One tryptophan stands out at this site, its broad ring set on a strand in a surface rich in tyrosines and arginines. It belongs to our target, a bacterial DUF4258 domain-containing protein, and we approach it with a helical minibinder of 85 residues. Every structure and every effect on binding here is calculated, and none has been measured.

The target's sequence: MSFVNNGATKPIRLSYHARGYFSRRGFTEAEVCDAIRTSPWRATRGPRWETSKEFPYNTVWNGTFYAVKRVRPIFVEEATEIVVVTVYTYFF

The starting binder: SPDERLYEALYAQMDRTEGRFLGLLNDPAGFEAEARSALRSIRRSAARLKSPAKREDVLISAALLVEAWARQVEINAARRRRQQQ

Here is the predicted structure of the unmutated complex.
């Protein structure tokens, strides 16, 4: 398991692709930023990083009630910003 | 360019595949069949991309998409098992 300096202070930008998933995948921009700034980073495929953070949910997603949501941003760290490529979510 | 159009079409295909996955989260066999079919189709089409970087990006993204949603299928299966106890 690889860790990188968490709490990175660079501006975070969600790509157009990632913004298309807010409703279907049930995450918010604030949650994505929170996860990236406060949780350990792990290397993933290619030049990408990922992290995750769990939030209380207690809401229906995709027709089923779930108590907890895990938000998992996939992102690239560039010289002046962090670019979120996509975001996956899990519901428990 | 034709390469750019194919690249964008492959991402559109992945979006449609995800839409189908959302209907299969409680059907592990159906999910597996759809995922296998989608990956086969995407790999075949990605081979026509001239850019190696676009080809690699598409293949990595497709694998990640399947892996990510397979995890939700397993979460839902575990939830069903707990509800039956």
């Amino acid at each position: 398991m690889s860790f990188v300096n968490n709490g990175a202070t660079k501006p975070i930008r969600l790509s157009y692709h990632a913004r298309g998933y807010f409703s279907r995948r049930g995450f918010t921009e604030a949650e994505v930023c929170d996860a990236i700034r406060t949780s350990p980073w792990r290397a993933t495929r290619g030049p990408r990083w990922e992290t995750s953070k769990e939030f209380p949910y207690n809401t229906v997603w995709n027709g089923t009630f779930y108590a907890v949501k895990r938000v998992r941003p996939i992102f690239v760290e560039e010289a002046t910003e962090i670019v979120v490529v996509t975001v996956y979510t899990y519901f428990f | 360019s034709p390469d750019e159009r194919l690249y964008e079409a492959l991402y559109a295909q992945m979006d449609r595949t995800e839409g189908r996955f959302l209907g299969l989260l409680n059907d592990p066999a159906g999910f597996e069949a759809e995922a296998r079919s989608a990956l086969r189709s995407i790999r075949r089409s990605a081979a026509r991309l001239k850019s190696p970087a676009k080809r690699e990006d598409v293949l990595i993204s497709a694998a990640l998409l399947v892996e990510a949603w397979a995890r939700q299928v397993e979460i839902n299966a575990a939830r069903r098992r707990r509800q039956q106890q």

That tryptophan is the target's Trp61. The binder's helix 1 lies against it and against the target's helical Tyr21, Arg24 and Arg25, while helix 3 crosses the strands bearing Arg45, Arg48 and Tyr88 through Phe92. Replacements are always in the binder, and each variant is made from, and compared with, the incumbent, our best design so far.

We begin with Gly19→Asp and Leu65→Met, which together are predicted to boost binding. In helix 1, glycine hardly reaches the target's Arg24, whereas aspartate forms a salt bridge with it, plausibly a good match for this basic patch. In helix 3, Met65 gains a backbone hydrogen bond to the target's Tyr88. We cannot divide the credit, and both replacements enter the incumbent.

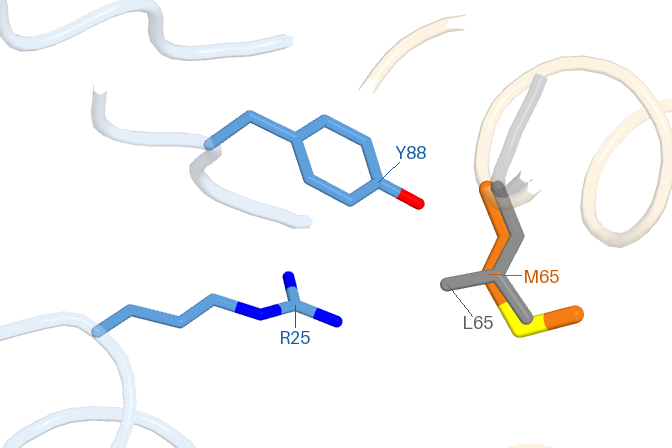
Leu65→Met near the target's Arg25 and Tyr88, with the old side chain gray, the new one orange and target residues blue. The close-ups each come from a single predicted structure, whose polar contacts are dashed; a bond that most other predictions lack is treated as absent in the text.

Glu18→Gln with Met65→Ile is computed to be strongly unfavorable. Glutamine has no charge to sustain the salt bridges to the target's Arg24 and Arg25, and isoleucine gives up the bond to Tyr88. Either loss could matter, and the incumbent stays.

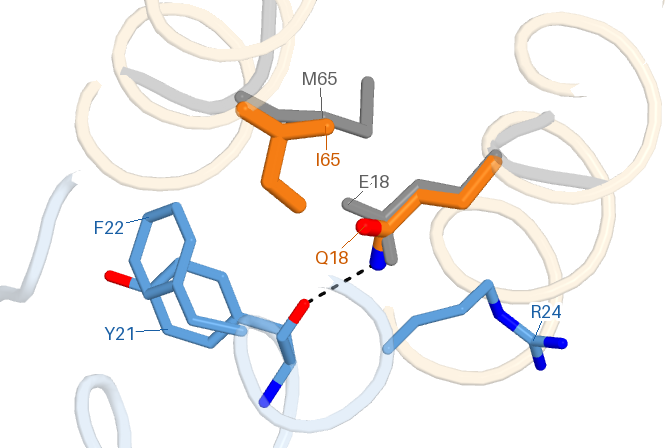
Glu18→Gln and Met65→Ile by the target's Tyr21 and Arg24, with the old binder overlaid on the new pose.

In helix 3, Ser61→Asn and Gln72→Arg give a variant that is inferior by the score. Asparagine drops serine's hydrogen bond to the target's Arg48. The new arginine still bonds to the backbone of the target's Phe91 and reaches Tyr66, but leaves Trp61, and the binder's Asn76 loses its own bond to Tyr66.

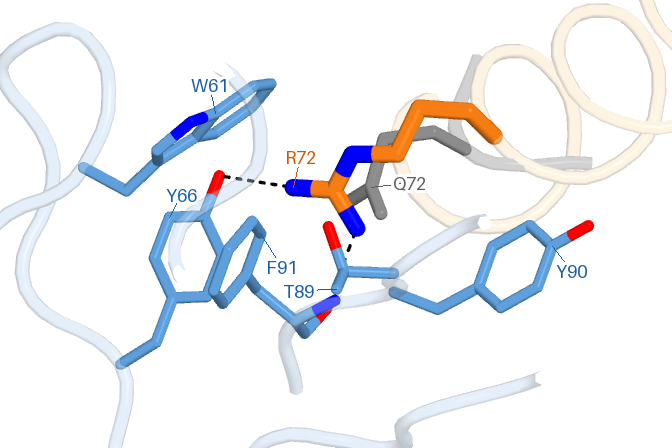
Gln72→Arg among the target's Trp61, Tyr66, Tyr90 and Phe91.

Next, Asp15→Lys, Ile60→Asn and Glu67→Tyr are predicted to diminish binding. Lysine merely leans on the target's Arg24, where aspartate made a salt bridge and also bonded to Tyr21. Asn60 and Tyr67 find no lasting partner, giving up packing and charge pairing with the target's Arg45. Removing acids from beside arginines is a likely cost.

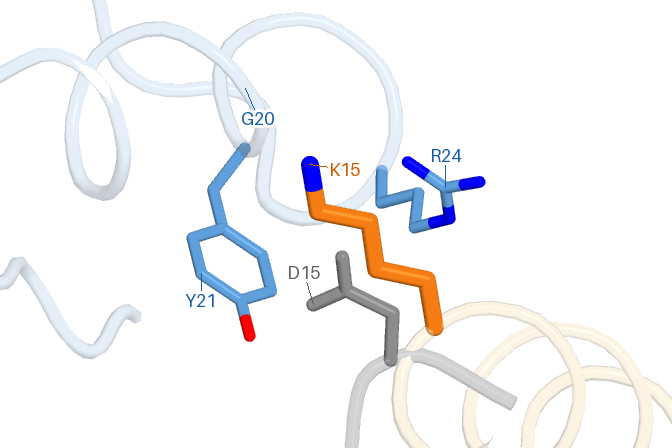
Asp15→Lys beside the target's Tyr21 and Arg24.

Leu25→Arg, Glu67→Lys and Asn76→Lys prove far inferior by the score. The original residues meet the target's Trp61, Arg45 and Tyr66, respectively. The variant cannot be placed reliably, so we have no new contacts to read, though added positive charge may well be repelled by this basic face.

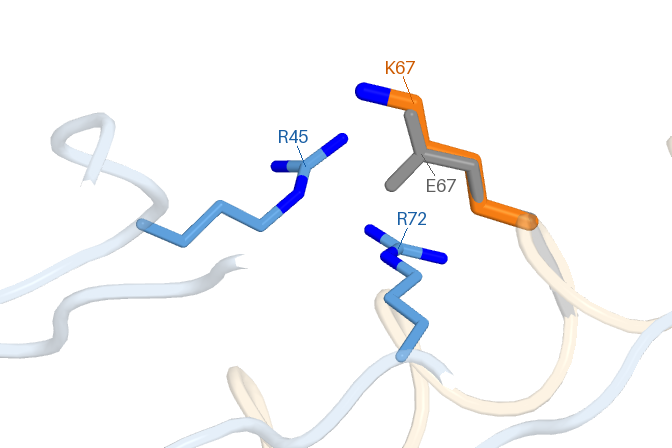
Glu67→Lys near the target's Arg45 and Arg72, with the variant overlaid on the earlier design's pose.

The combination Asp15→Tyr, Ser61→Tyr and Ile75→Met is computed to be highly unfavorable. The binder's Tyr15 settles against the target's His17 and Tyr21 but abandons Arg24. Its Tyr61 trades a hydrogen bond to the target's Arg48 for packing, and Met75 keeps isoleucine's partners. The new aromatic contacts apparently cannot make up for the polar ones lost.

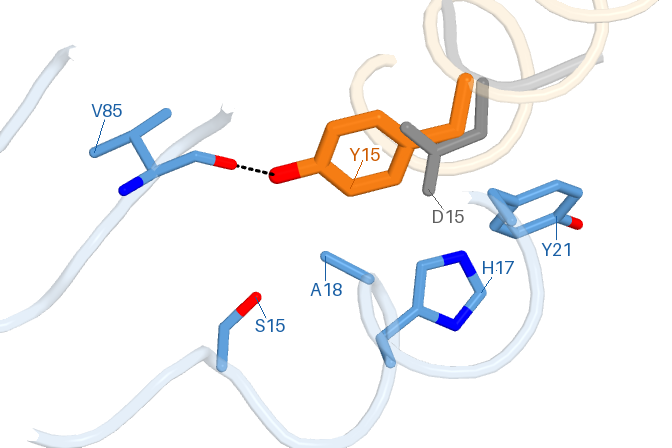
Asp15→Tyr near the target's His17, Tyr21 and Val85, with the old binder superimposed on the new pose.

With Leu22→Asp, Arg71→Val and Arg79→Phe, predicted binding is sharply diminished. Leu22, in helix 1, lies against the target's Arg24, Trp61 and Asn62, and aspartate holds none of them, suggesting that this spot needs a hydrophobic side chain. Val71 stays on the target's Tyr90, while Phe79 stays on Tyr66 but loses the hydrogen bond to Phe65's backbone.

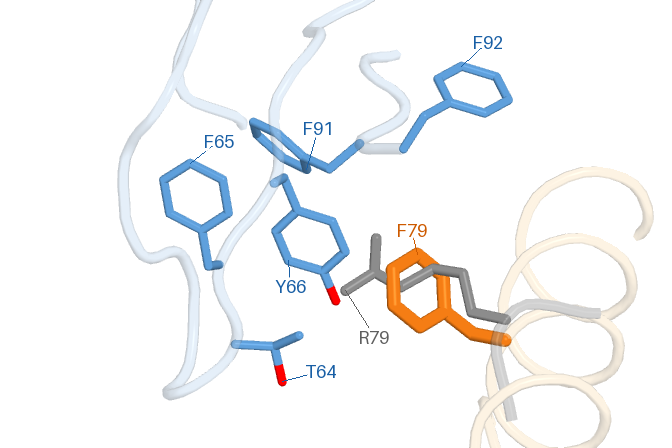
Arg79→Phe by the target's Thr64, Phe65 and Tyr66.

Ser61→Phe with Arg71→Glu comes out about level by the score. Phenylalanine exchanges the hydrogen bond to the target's Arg48 for packing on Val85 and Thr86. Glutamate removes a positive charge from beside the target's Arg72 and pairs with its Arg70. Gains and losses may cancel, and we keep the incumbent.

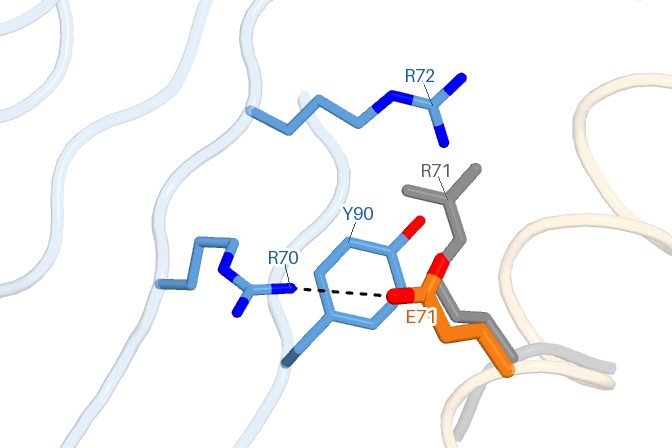
Arg71→Glu near the target's Arg70, Arg72 and Tyr90.

For Leu64→Ala with Arg79→Phe, the computed effect is very unfavorable. Leucine, in helix 3, rests on the target's Arg45, while alanine only grazes Tyr88 and probably leaves a gap. Phe79 touches the target's Tyr66 and Phe92 but again lacks the bond to Phe65, so the blame may be shared.

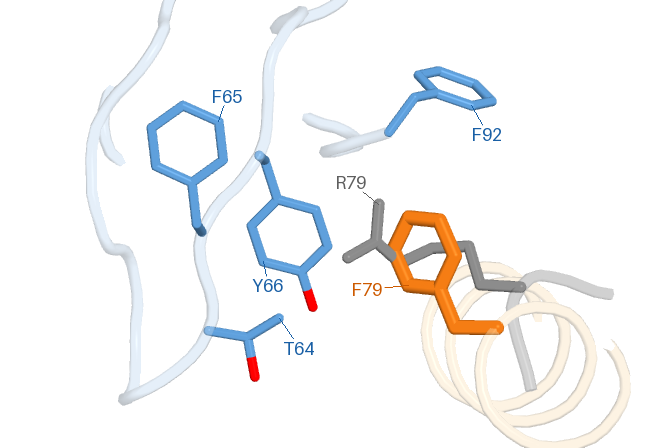
Arg79→Phe beside the target's Phe65, Tyr66 and Phe92.

Back in helix 1, Asp15→Glu and Glu18→Tyr are predicted to diminish binding greatly. The binder shifts, with Glu15 now engaging the target's His17, Arg25 and Thr86, and Tyr18 reaching Tyr88 and Thr89. Neither holds the target's Arg24 any longer, which suggests that an acid's placement matters as well as its charge.

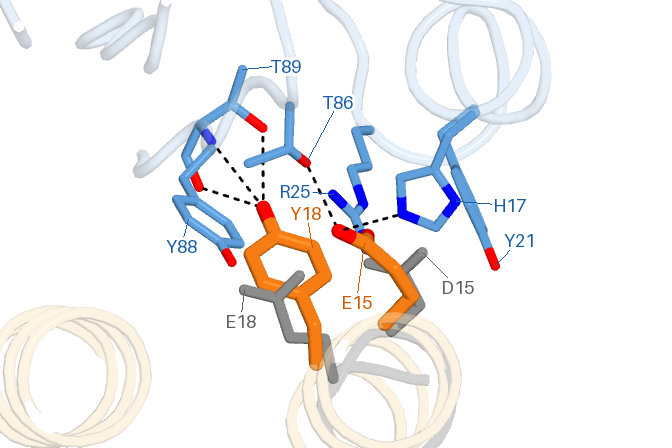
Asp15→Glu and Glu18→Tyr near the target's His17, Arg25 and Tyr88, with the old binder overlaid on the new pose.

Ala68→Met with Gln72→Val is much inferior by the score, and no trustworthy pose emerges. Ala68 sits against the target's Tyr88 and Tyr90, where methionine may lack room. Valine's side chain cannot supply glutamine's hydrogen bond to the backbone of the target's Phe91.

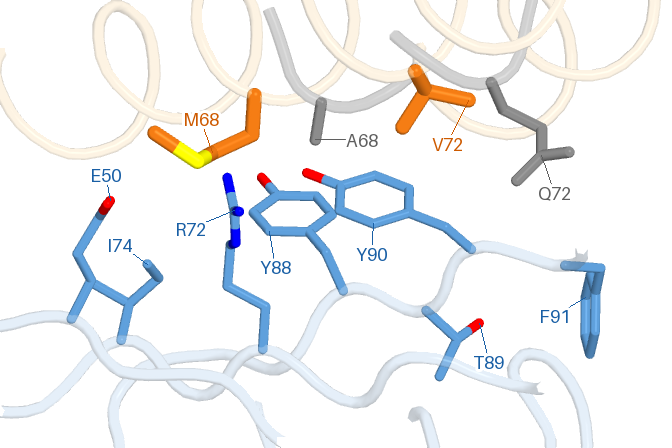
Ala68→Met and Gln72→Val by the target's Tyr88, Tyr90 and Phe91.

Further along helix 3, Arg71→Met and Ile75→Tyr are computed to be unfavorable. Methionine preserves packing on the target's Tyr90, but tyrosine keeps only Phe92 of the rings that isoleucine spans. The binder's Asp15 and Glu18 also lose their salt bridges to the target's Arg24, a distant change that these local contacts do not explain.

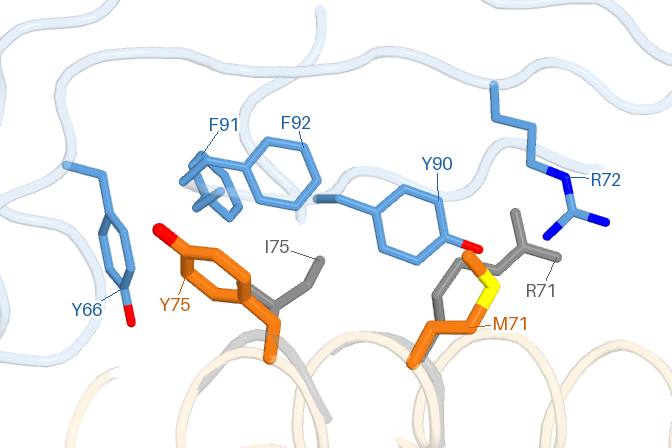
Ile75→Tyr and Arg71→Met against the target's Tyr90 and Phe92.

Together, Glu8→Ala, Arg71→Gly and Gln72→Tyr are predicted to diminish binding severely. Position 8 has little contact to lose. Glycine all but releases the target's Tyr90 and may loosen helix 3. Tyr72 spreads over the target's Trp61 and Thr89 through Phe91, yet its hydrogen bond moves from Phe91 to Thr89, and the binder's Asn76 loses its bond to Tyr66.

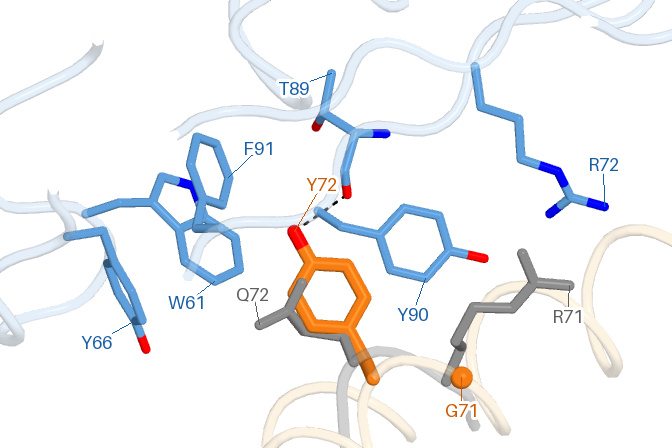
Gln72→Tyr and Arg71→Gly near the target's Trp61, Thr89, Tyr90 and Phe91.

The variant carrying Asp15→Thr, Leu25→Phe and Arg79→Met is inferior by the score. Threonine scarcely meets the target's Tyr21 and Arg24, which aspartate holds through polar bonds, and this is a plausible cause. In the binder's loop, Phe25 keeps the target's Trp61 and adds Asn62. Met79 keeps the target's Tyr66 without bonding to Phe65.

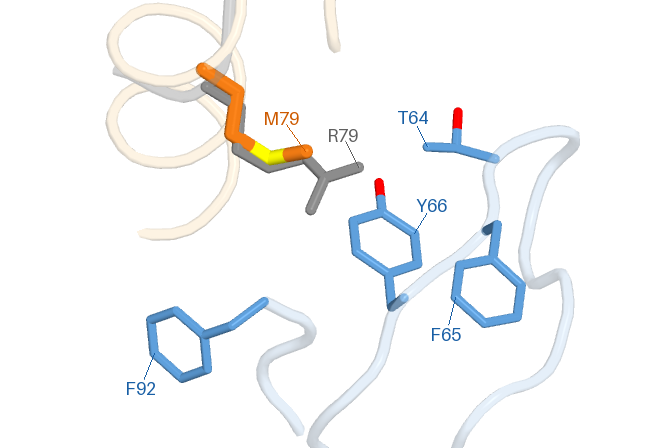
Arg79→Met near the target's Phe65 and Tyr66.

Tyr11→Phe with Arg71→Glu leaves predicted binding essentially unchanged. Phe11, in helix 1, slips off the target's His17, while Glu71 packs against and hydrogen bonds to Tyr90. The binder's Asp15 also loses its salt bridge to the target's Arg24, so that loss need not always be costly. The incumbent stands.

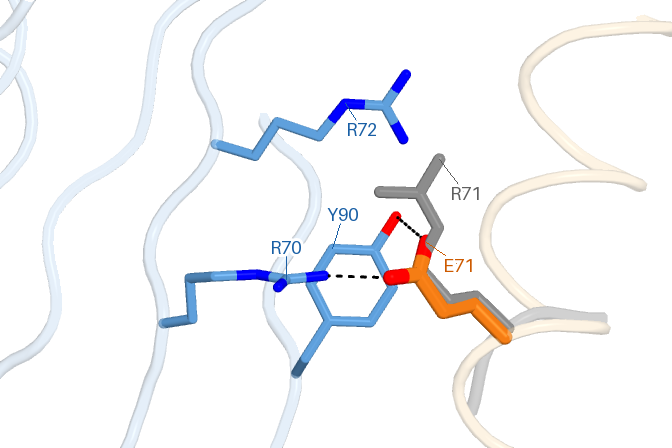
Arg71→Glu beside the target's Arg70, Arg72 and Tyr90.

Now Ser61→Glu and Asn76→Glu, both in helix 3, are computed to be favorable. Glu61 turns the hydrogen bond with the target's Arg48 into a salt bridge. Glu76 retains the hydrogen bond to the target's Tyr66 and adds packing. Longer, acidic side chains seem to suit these spots, and the pair joins the incumbent.

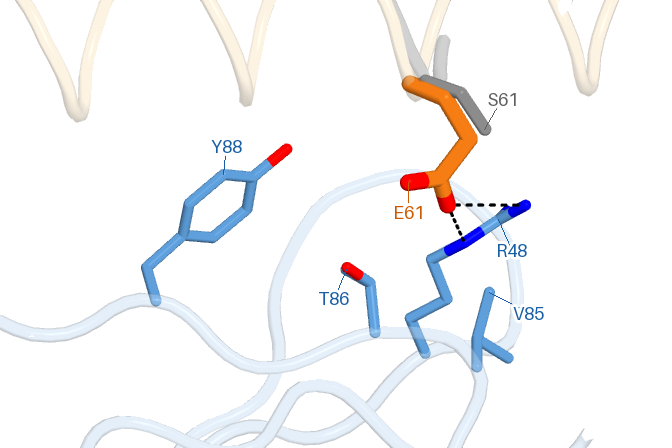
Ser61→Glu near the target's Arg48, Thr86 and Tyr88.

Against this new incumbent, Ile60→Leu, Leu64→Ala and Glu76→Leu are far inferior by the score. Leu60 loses the target's Arg48, Ala64 loses Arg45, and Leu76 can touch Tyr66 but cannot hydrogen bond to it. The nonpolar stems of arginines offer packing surface, and this variant probably covers them too thinly.

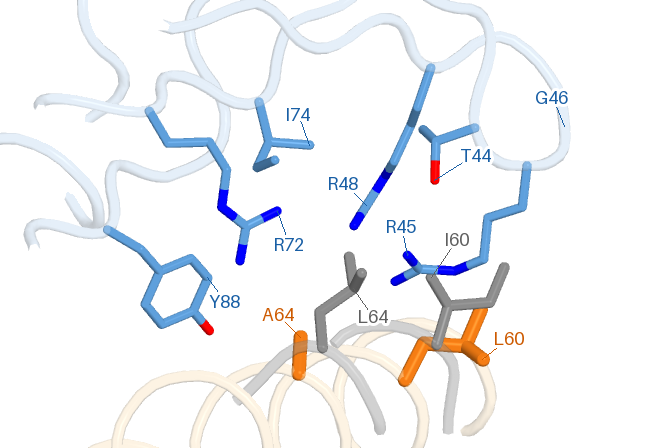
Leu64→Ala and Ile60→Leu by the target's Arg45, Arg48 and Tyr88.

Glu8→Val, Glu18→Asp and Arg79→Ile are predicted to boost binding. In this incumbent Glu18 pairs only with the target's Arg25, whereas the shorter aspartate pairs with Arg24 too and rests on Tyr21. Val8 makes no lasting contact, and Ile79 only brushes the target's Tyr66, so the bond to Phe65 appears dispensable. The binder's Glu61 leaves the target's Arg48 and bonds to Thr86. Asp18 is a tempting explanation, but it is not isolated, and all three are carried forward.

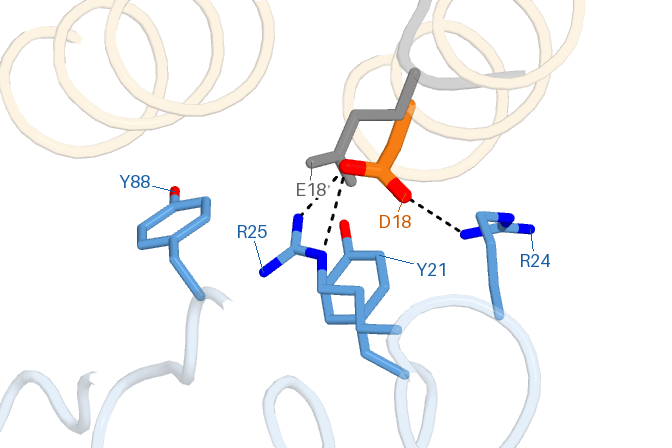
Glu18→Asp among the target's Tyr21, Arg24 and Arg25.

Asp15→Asn, Leu25→Phe and Leu64→Val are computed to be markedly unfavorable. Asparagine hydrogen bonds to the target's Arg24 but cannot form aspartate's salt bridge, and Phe25 again adds contact with Asn62. Valine keeps the target's Tyr88 while losing leucine's reach to Arg45 and Ile74. Lost charge and lost bulk may both contribute.

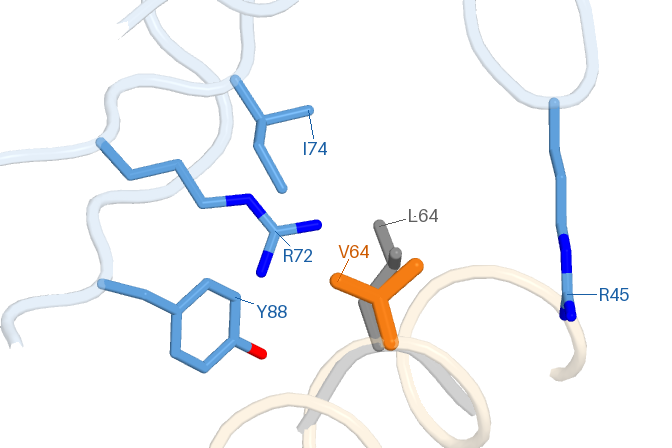
Leu64→Val near the target's Arg45, Ile74 and Tyr88.

The incumbent is therefore our best design, carrying Glu8→Val, Glu18→Asp, Gly19→Asp, Ser61→Glu, Leu65→Met, Asn76→Glu and Arg79→Ile. It is far superior to the start by the score, and its interface is predicted with confidence.

The final binder: SPDERLYVALYAQMDRTDDRFLGLLNDPAGFEAEARSALRSIRRSAARLKSPAKREDVLIEAALMVEAWARQVEIEAAIRRRQQQ

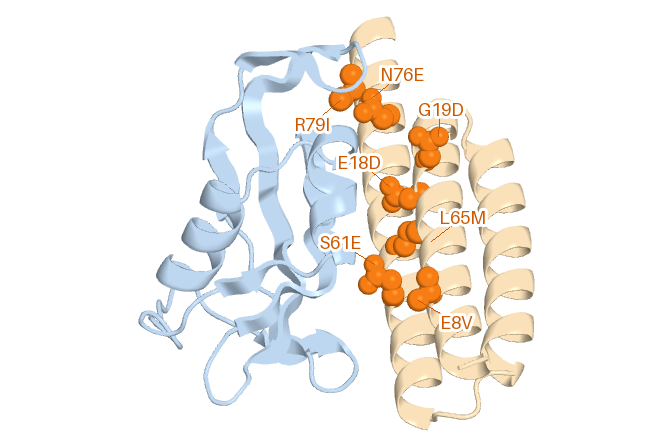
The whole final complex, with the target pale blue, the binder pale orange and side chains that differ from the start as orange spheres.

So what does this target want? Our replacements come in groups, so individual preferences remain inferences. The predictions favor aspartates at binder positions 15, 18 and 19, facing the target's Arg24 and Arg25. They favor glutamate at binder position 61, near the target's Arg48 and Thr86, and at 76, on Tyr66, with the acids at 57 and 67 left beside target arginines.

For packing, they favor the binder's Leu22 and Leu25 on the target's Trp61, and its Ile60 and Leu64 over the target's Arg45. Along the target's Tyr88 through Phe92, they favor Met65, a small Ala68, a hydrogen-bonding Gln72 and Ile75. Binder positions 8, 11, 71 and 79 look more tolerant. The changes to avoid, by these predictions, are adding positive charge, removing the acids of helix 1, putting a charge at position 22, shrinking Leu64 and crowding positions 68 and 72.